Nanobody replacements against a bacterial ArsR-type protein

Let's begin with the surface our nanobody covers: a patch of helices, strands and loops where leucine, valine and methionine lie among charged side chains and exposed backbone. It belongs to our target, a bacterial HTH arsR-type domain-containing protein.

Here is the target: MEQQALQFKALGDLTRLRLAALLAVNGETCVCHLARALGEPDYKISRHLTVLRSAGLVEARRQGTWMHYRLSSAQSDFDQRLREFLREALEGLPVVREDLERMLAKCCEVK

And here is the starting binder: EVQLVESGGGLVQPGGSLRLSCAASGSLDGNNGMAWYRQAPGKGRELVAGIFGGHLTIYADSVKGRFTISRDNAKNTLYLQMNSLRPEDTAVYYCAFVVFSAPGAGFERYWGQGTLVTVSS

Here is the predicted structure of the unmutated complex.
């Protein structure tokens, strides 16, 4: 129960909920794209992702100077249900759809 | 190494319909999305529609209710059904494969060559 309580505390923040939703919908995503989607600086997004990581909700992968995040693999029925809930319950919310649209629009910029 | 080939463009009268296809081949590590963009003469490239997780769709306001994006995962093919076409829909339409697990410094997106759609009477 202690880890589950930490996970709910970590998700009890608007920014971290949006990040969790984007990761549930998109899968593994670079910090730069998450920052573009939310319209926030990379360092702020990285700090929130560190809180999610400490709670065991996300994992990080380093690629050179870039960091990529994904939802942690499910290790229990609780983990599986939580990840399904994050995707299914949040993907339809206007703020999440707006985040996804910004991500796609910003990603097509060329020099 | 993803290759994208668009097809289905052409000349059509206002009010007509076209269906664009984008065949994707190859593979990439990480999760991805697919989208249609368009570029009208003298304008920048703009998002038309996107699809996430094989089912979650988003549309630009200018095409809502007229265009439908879909993906056949078994054929790895992206479609854009365009109905009630207007002259302002005239553009080169590009399929894009977006790799969300790639860095944003120009490594995250693959483009097709484009297919021209002309809406004229």

Numbering runs sequentially along each chain and follows no antibody scheme. Every structure and binding effect here comes from computation rather than measurement. Each trial modifies the current lead, which at first is the starting binder.

1. S101N, in the binder's CDR3, is predicted to strongly disfavor binding. Ser101 lies against target Glu28, and its backbone hydrogen-bonds to target Glu28 and His68. With asparagine, the binder cannot be placed reliably, perhaps because this snug stretch has little room beyond a serine.

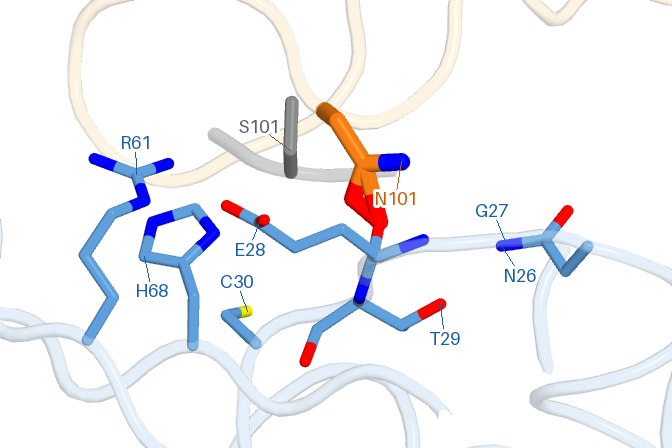
S101N near target Glu28, Cys30 and His68, with the old side chain gray, the new one orange and target residues blue. These views use one predicted model apiece and draw its polar contacts as dashes; some don't hold up in repeat predictions, and the text doesn't count them.

2. For V99I, F100R and S101V, all in CDR3, the prediction is greatly weakened binding. Binder Val99 has no steady contact, but Phe100 rests against target Asn26, Thr29, Met103 and Leu104. The variant has no dependable pose. Arginine may suit that partly greasy site poorly, though Ser101 is lost too.

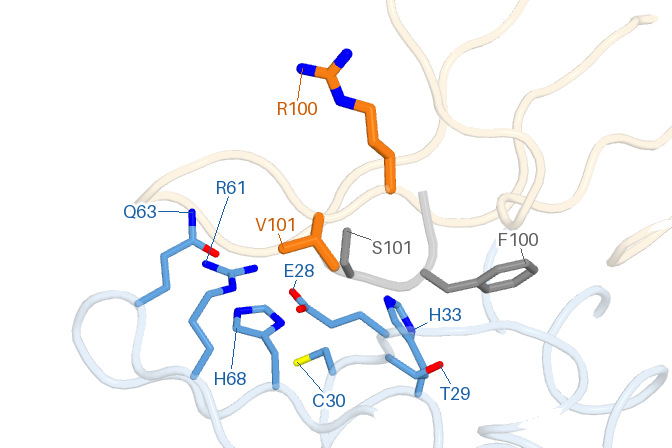
F100R and S101V, overlaid on the earlier pose near target Glu28, Thr29 and Cys30.

3. With L56F, I58M, F100Y and P103I in place, predicted binding falls sharply. In the current lead, CDR2's Leu56 meets target Glu91, Ile58 meets target Leu100, Glu101 and Leu104, and CDR3's Pro103 leans on target Trp66. Added bulk could crowd these sites, but we have no trustworthy new contacts to check.

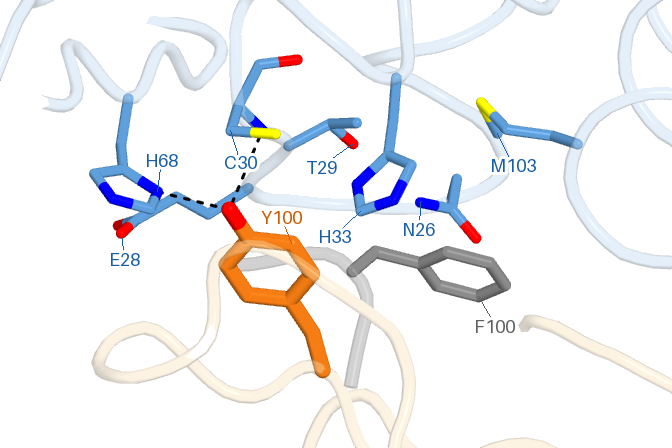
F100Y beside target Asn26, Thr29 and Met103.

4. G53L, T57K, F100I and A102V compute as far worse than the current lead. Binder Gly53 has no regular partner, while the backbones of Thr57 and Ala102 hydrogen-bond to target Arg97 and His33, respectively. No clear arrangement emerges afterward; the replacements might distort CDR2, CDR3 or both.

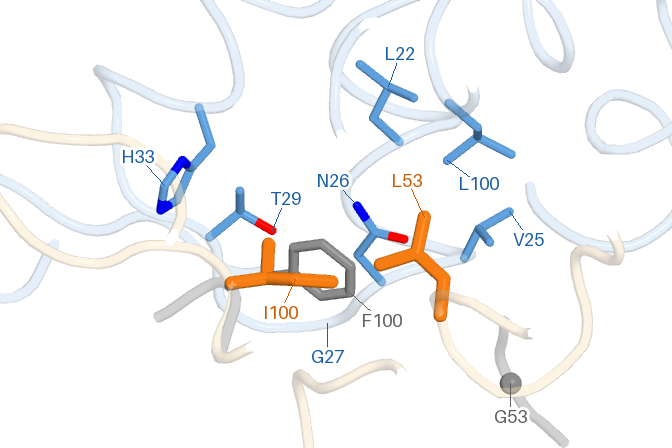
F100I and G53L, overlaid on the earlier pose near target Val25, Asn26 and Thr29.

5. N31D, S101P and P103S are predicted to work heavily against binding. CDR1's Asn31 sits by target Asn26 and Gly27, so aspartate could be repelled by nearby Glu28. Proline also removes the backbone NH at binder position 101. Both explanations are guesses, since the new placement is uncertain.

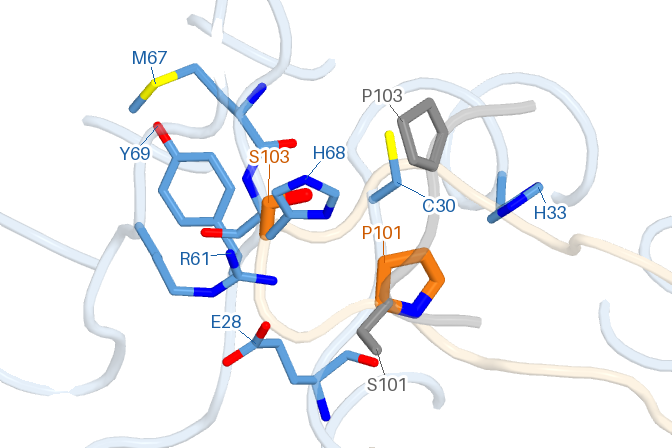
P103S and S101P, overlaid on the earlier pose near target Glu28, Cys30 and His68.

6. For F52W, in CDR2, the computed call is much weaker binding. Phe52 nestles among target Val25, Asn26, Leu100 and Leu104. Tryptophan is aromatic too, yet gives no convincing complex, which suggests that its double ring is too large here.

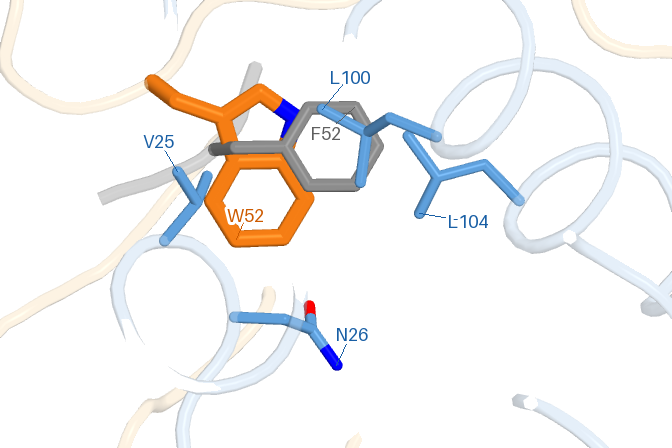
F52W among target Val25, Asn26, Leu100 and Leu104.

7. With L56T in CDR2, predicted binding rises. Leucine simply rests against target Glu91; threonine keeps that contact, hydrogen-bonds to the glutamate and also reaches target Val25. Binder His55 loses its own bond to Glu91. A small hydroxyl-bearing residue seems the better neighbor for this acid, and the variant becomes the current lead.

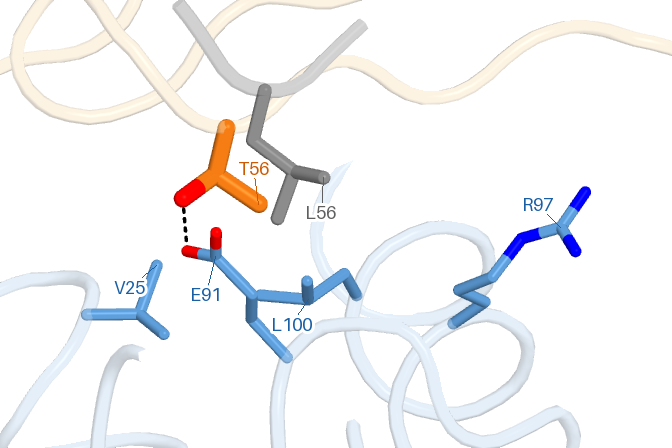
L56T beside target Val25 and Glu91.

8. N31D, T56P, F107W and R109Y come out far worse than the current lead in the prediction. Proline removes the hydroxyl we just gained. In CDR3, Phe107 only grazes target Arg36 and Cys108, while Arg109 hydrogen-bonds to the backbone of target Leu104. Either polar loss could matter, but the variant's contacts are unresolved.

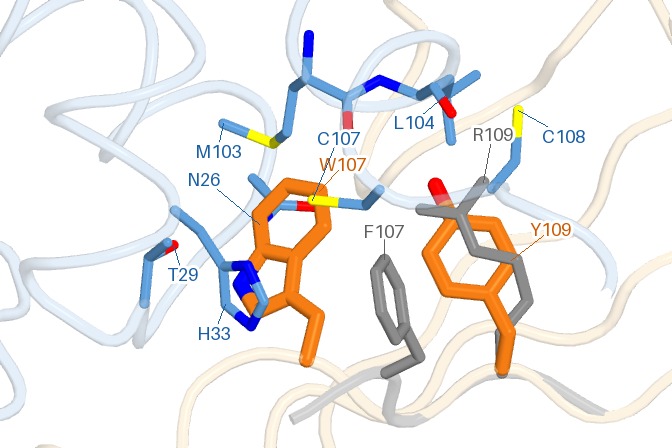
F107W and R109Y, overlaid on the earlier pose near target Leu104, Cys107 and Cys108.

9. F52N, I58L, F100K and A102Y are expected to strongly disfavor binding. Both binder phenylalanines help cover target Leu104, as does Ile58, while Ala102 just brushes target Cys30 and His68. No reliable pose results. Making both rings polar plausibly strips away hydrophobic cover.

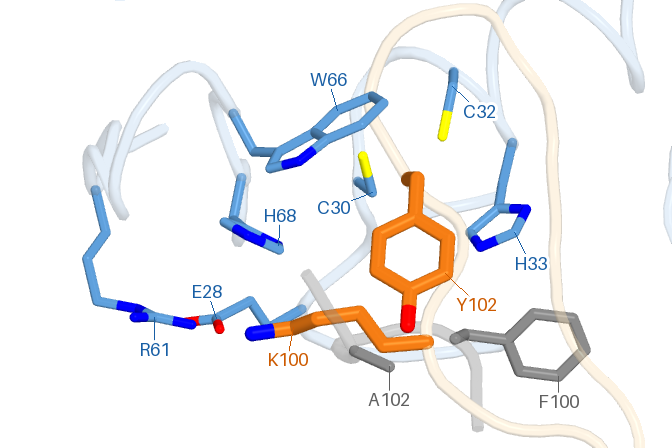
F100K and A102Y, overlaid on the earlier pose near target Cys30, His33 and His68.

10. For N31D, G50S, S101Q and F107Y, modelled binding is greatly weakened. Binder Asn31 and Ser101 both contact target Glu28 in the current lead, and Gly50 skims target Leu104. Extra charge or bulk there may be responsible, although the variant's position is too uncertain to tell.

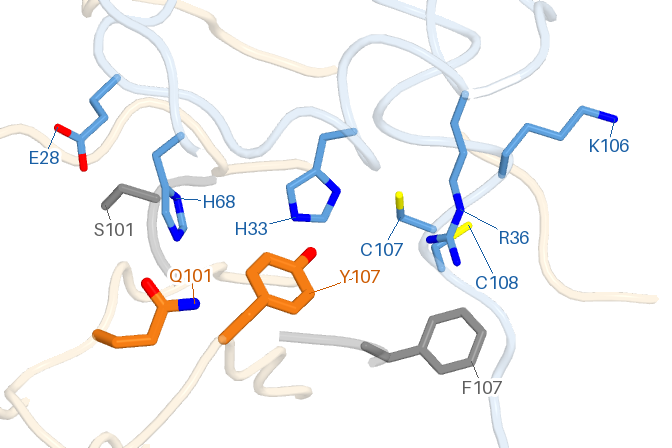
F107Y and S101Q, overlaid on the earlier pose near target Glu28, Arg36 and Cys108.

11. With F52Y, I58H, G104D and F107Y in place, predicted binding drops steeply. Binder Ile58 gives up a hydrocarbon side chain lying against target Leu100 and Leu104, and Gly104 acquires a charge near target Cys32 and Trp66. Without a credible new complex, we cannot single out any replacement.

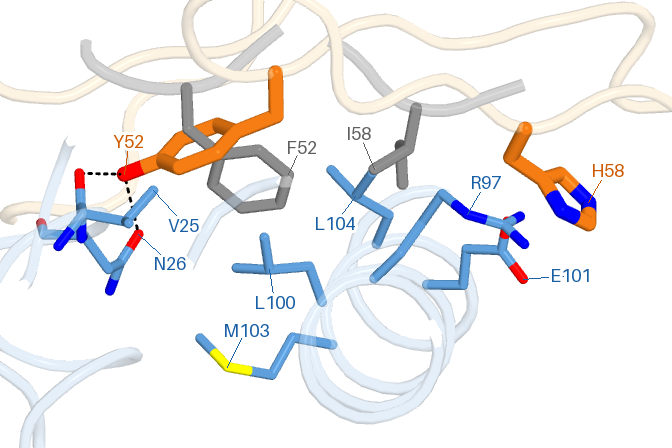
F52Y and I58H near target Val25, Leu100, Glu101 and Leu104.

12. F52Y, F100L and F107P compute as better than the current lead. Binder Tyr52 keeps the ring's contacts with target Val25, Leu100 and Leu104, adds Asn26 and Met103, and hydrogen-bonds to the backbone of target Leu100. So tyrosine probably does not explain the previous result on its own. The pose shifts: binder Leu100 retains target Met103 but trades a backbone bond with Cys30 for one with His33, and binder Pro107 has no steady contact. All three carry forward, with the credit undivided.

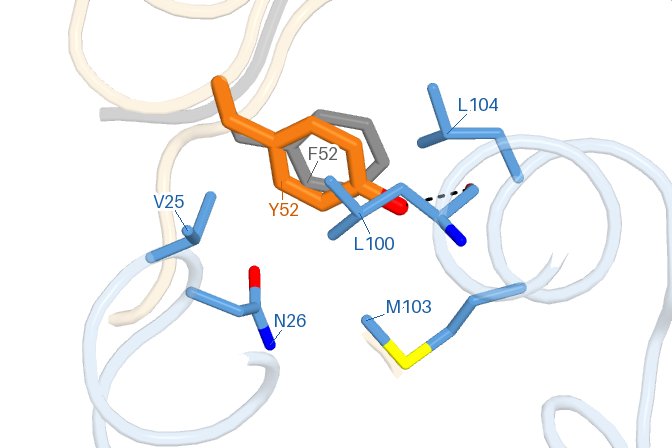
F52Y among target Val25, Asn26, Leu100, Met103 and Leu104.

13. G33P, I58V, A102S and G106E are predicted to favor binding. Two previously idle binder positions engage: CDR1's Pro33 meets target Leu104, and CDR3's Glu106 hydrogen-bonds to the backbone of target Cys107. The smaller Val58 keeps target Leu100 and Glu101 but loses Arg97. Ser102 exchanges contacts with target Cys30 and Trp66 for a backbone bond to His33. As the pose shifts, binder Leu100 regains the Cys30 bond, while it and Ser101 lose theirs to His33. Added hydrophobic cover and hydrogen bonding may explain the gain, and all four join the current lead.

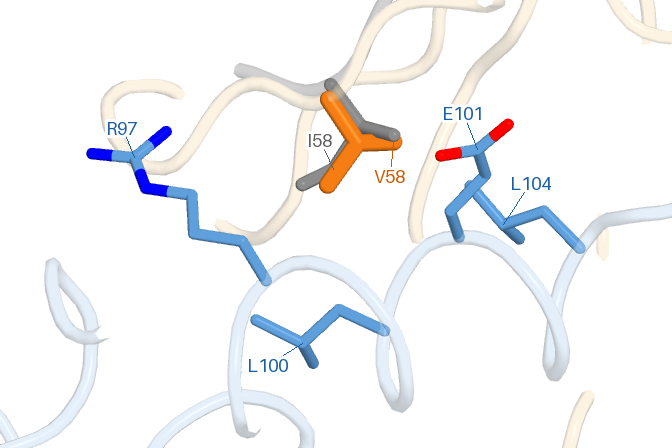
I58V beside target Arg97, Leu100 and Glu101.

14. For L100Q, S102H, P103V and G104H, all in CDR3, the prediction is much weaker binding. Binder Gln100 touches target His68, giving up Asn26, His33, Met103 and the Cys30 bond. His102 bonds to target Gln63 instead of His33, and Val103 scarcely reaches target Trp66. In the shifted pose, binder Pro33 and Val98 leave target Leu104. A new salt bridge from binder Glu106 to target Arg36 apparently cannot compensate.

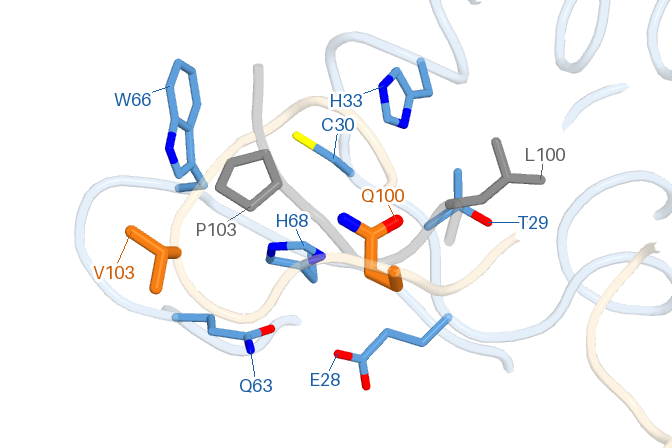
L100Q and P103V near target Cys30, His33, Trp66 and His68.

15. With Y59R, V98I and R109E in place, expected binding falls a long way. Binder position 59 only grazes target Glu101 either way, but Ile98 has less contact with target Leu104 than valine does. Glu109 loses arginine's hydrogen bonds to the backbone of target Leu104 and Ala105. Removing a positive charge beside target Lys106 sounds attractive, yet glutamate's side chain cannot donate to backbone carbonyls, which may matter more.

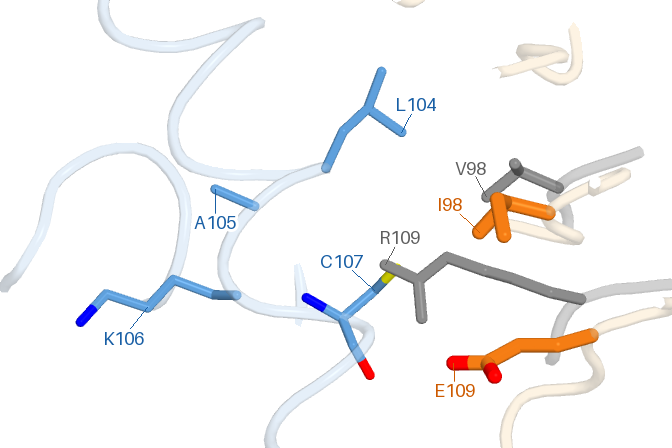
R109E and V98I near target Leu104, Ala105, Lys106 and Cys107.

16. Y52H, H55Q, V58N and A105Q are modelled as far worse than the current lead. Binder His55 and Ala105 make only glancing contacts, whereas Tyr52 and Val58 both lie against target Leu100. The variant finds no settled placement, possibly because histidine and asparagine cover that hydrophobic surface poorly.

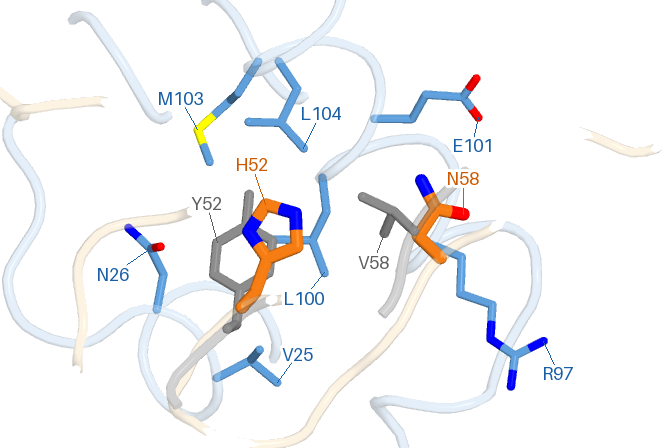
Y52H and V58N near target Val25, Leu100, Glu101 and Leu104.

The best design is therefore the one from trial 13, carrying G33P, F52Y, L56T, I58V, F100L, A102S, G106E and F107P. It is predicted to be far better than the start, with a confidently modelled interface.

Here is its sequence: EVQLVESGGGLVQPGGSLRLSCAASGSLDGNNPMAWYRQAPGKGRELVAGIYGGHTTVYADSVKGRFTISRDNAKNTLYLQMNSLRPEDTAVYYCAFVVLSSPGAEPERYWGQGTLVTVSS

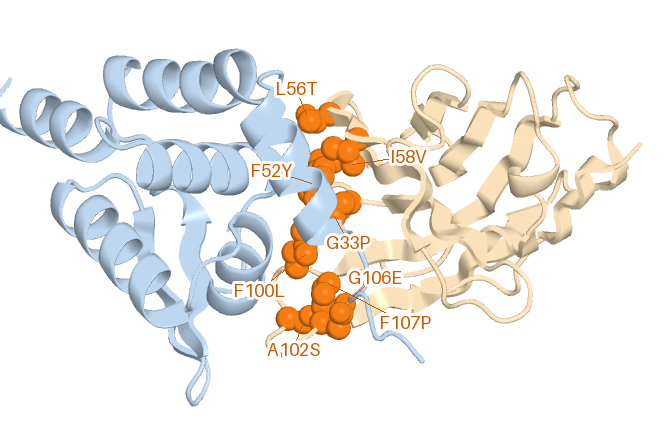
The whole final complex, with the target pale blue, the binder pale orange and side chains that differ from the start as orange spheres.

So what does this target want? The predictions favor hydrophobic cover over target Leu100, Met103 and Leu104, supplied by binder Pro33, Leu47, Tyr52, Val58, Val98 and Leu100. They favor a single six-membered ring at binder position 52, compact aliphatic residues at 58 and 98, and a nonpolar one at 100.

Around that center, they favor hydrogen bonds: binder Thr56 to target Glu91, binder Tyr37, Glu106 and Arg109 to target backbone, and the CDR3 backbone to target Cys30, His33 and His68, with small residues at binder positions 101 and 102 and proline at 103. Only L56T shows its benefit in isolation.

The clearest things to avoid in the binder are tryptophan at 52 and asparagine at 101, each predicted to be very costly alone. More tentatively, because they come in groups, the predictions also discourage polar residues at 58 and 100, bulk along 101 to 104, and giving up Arg109.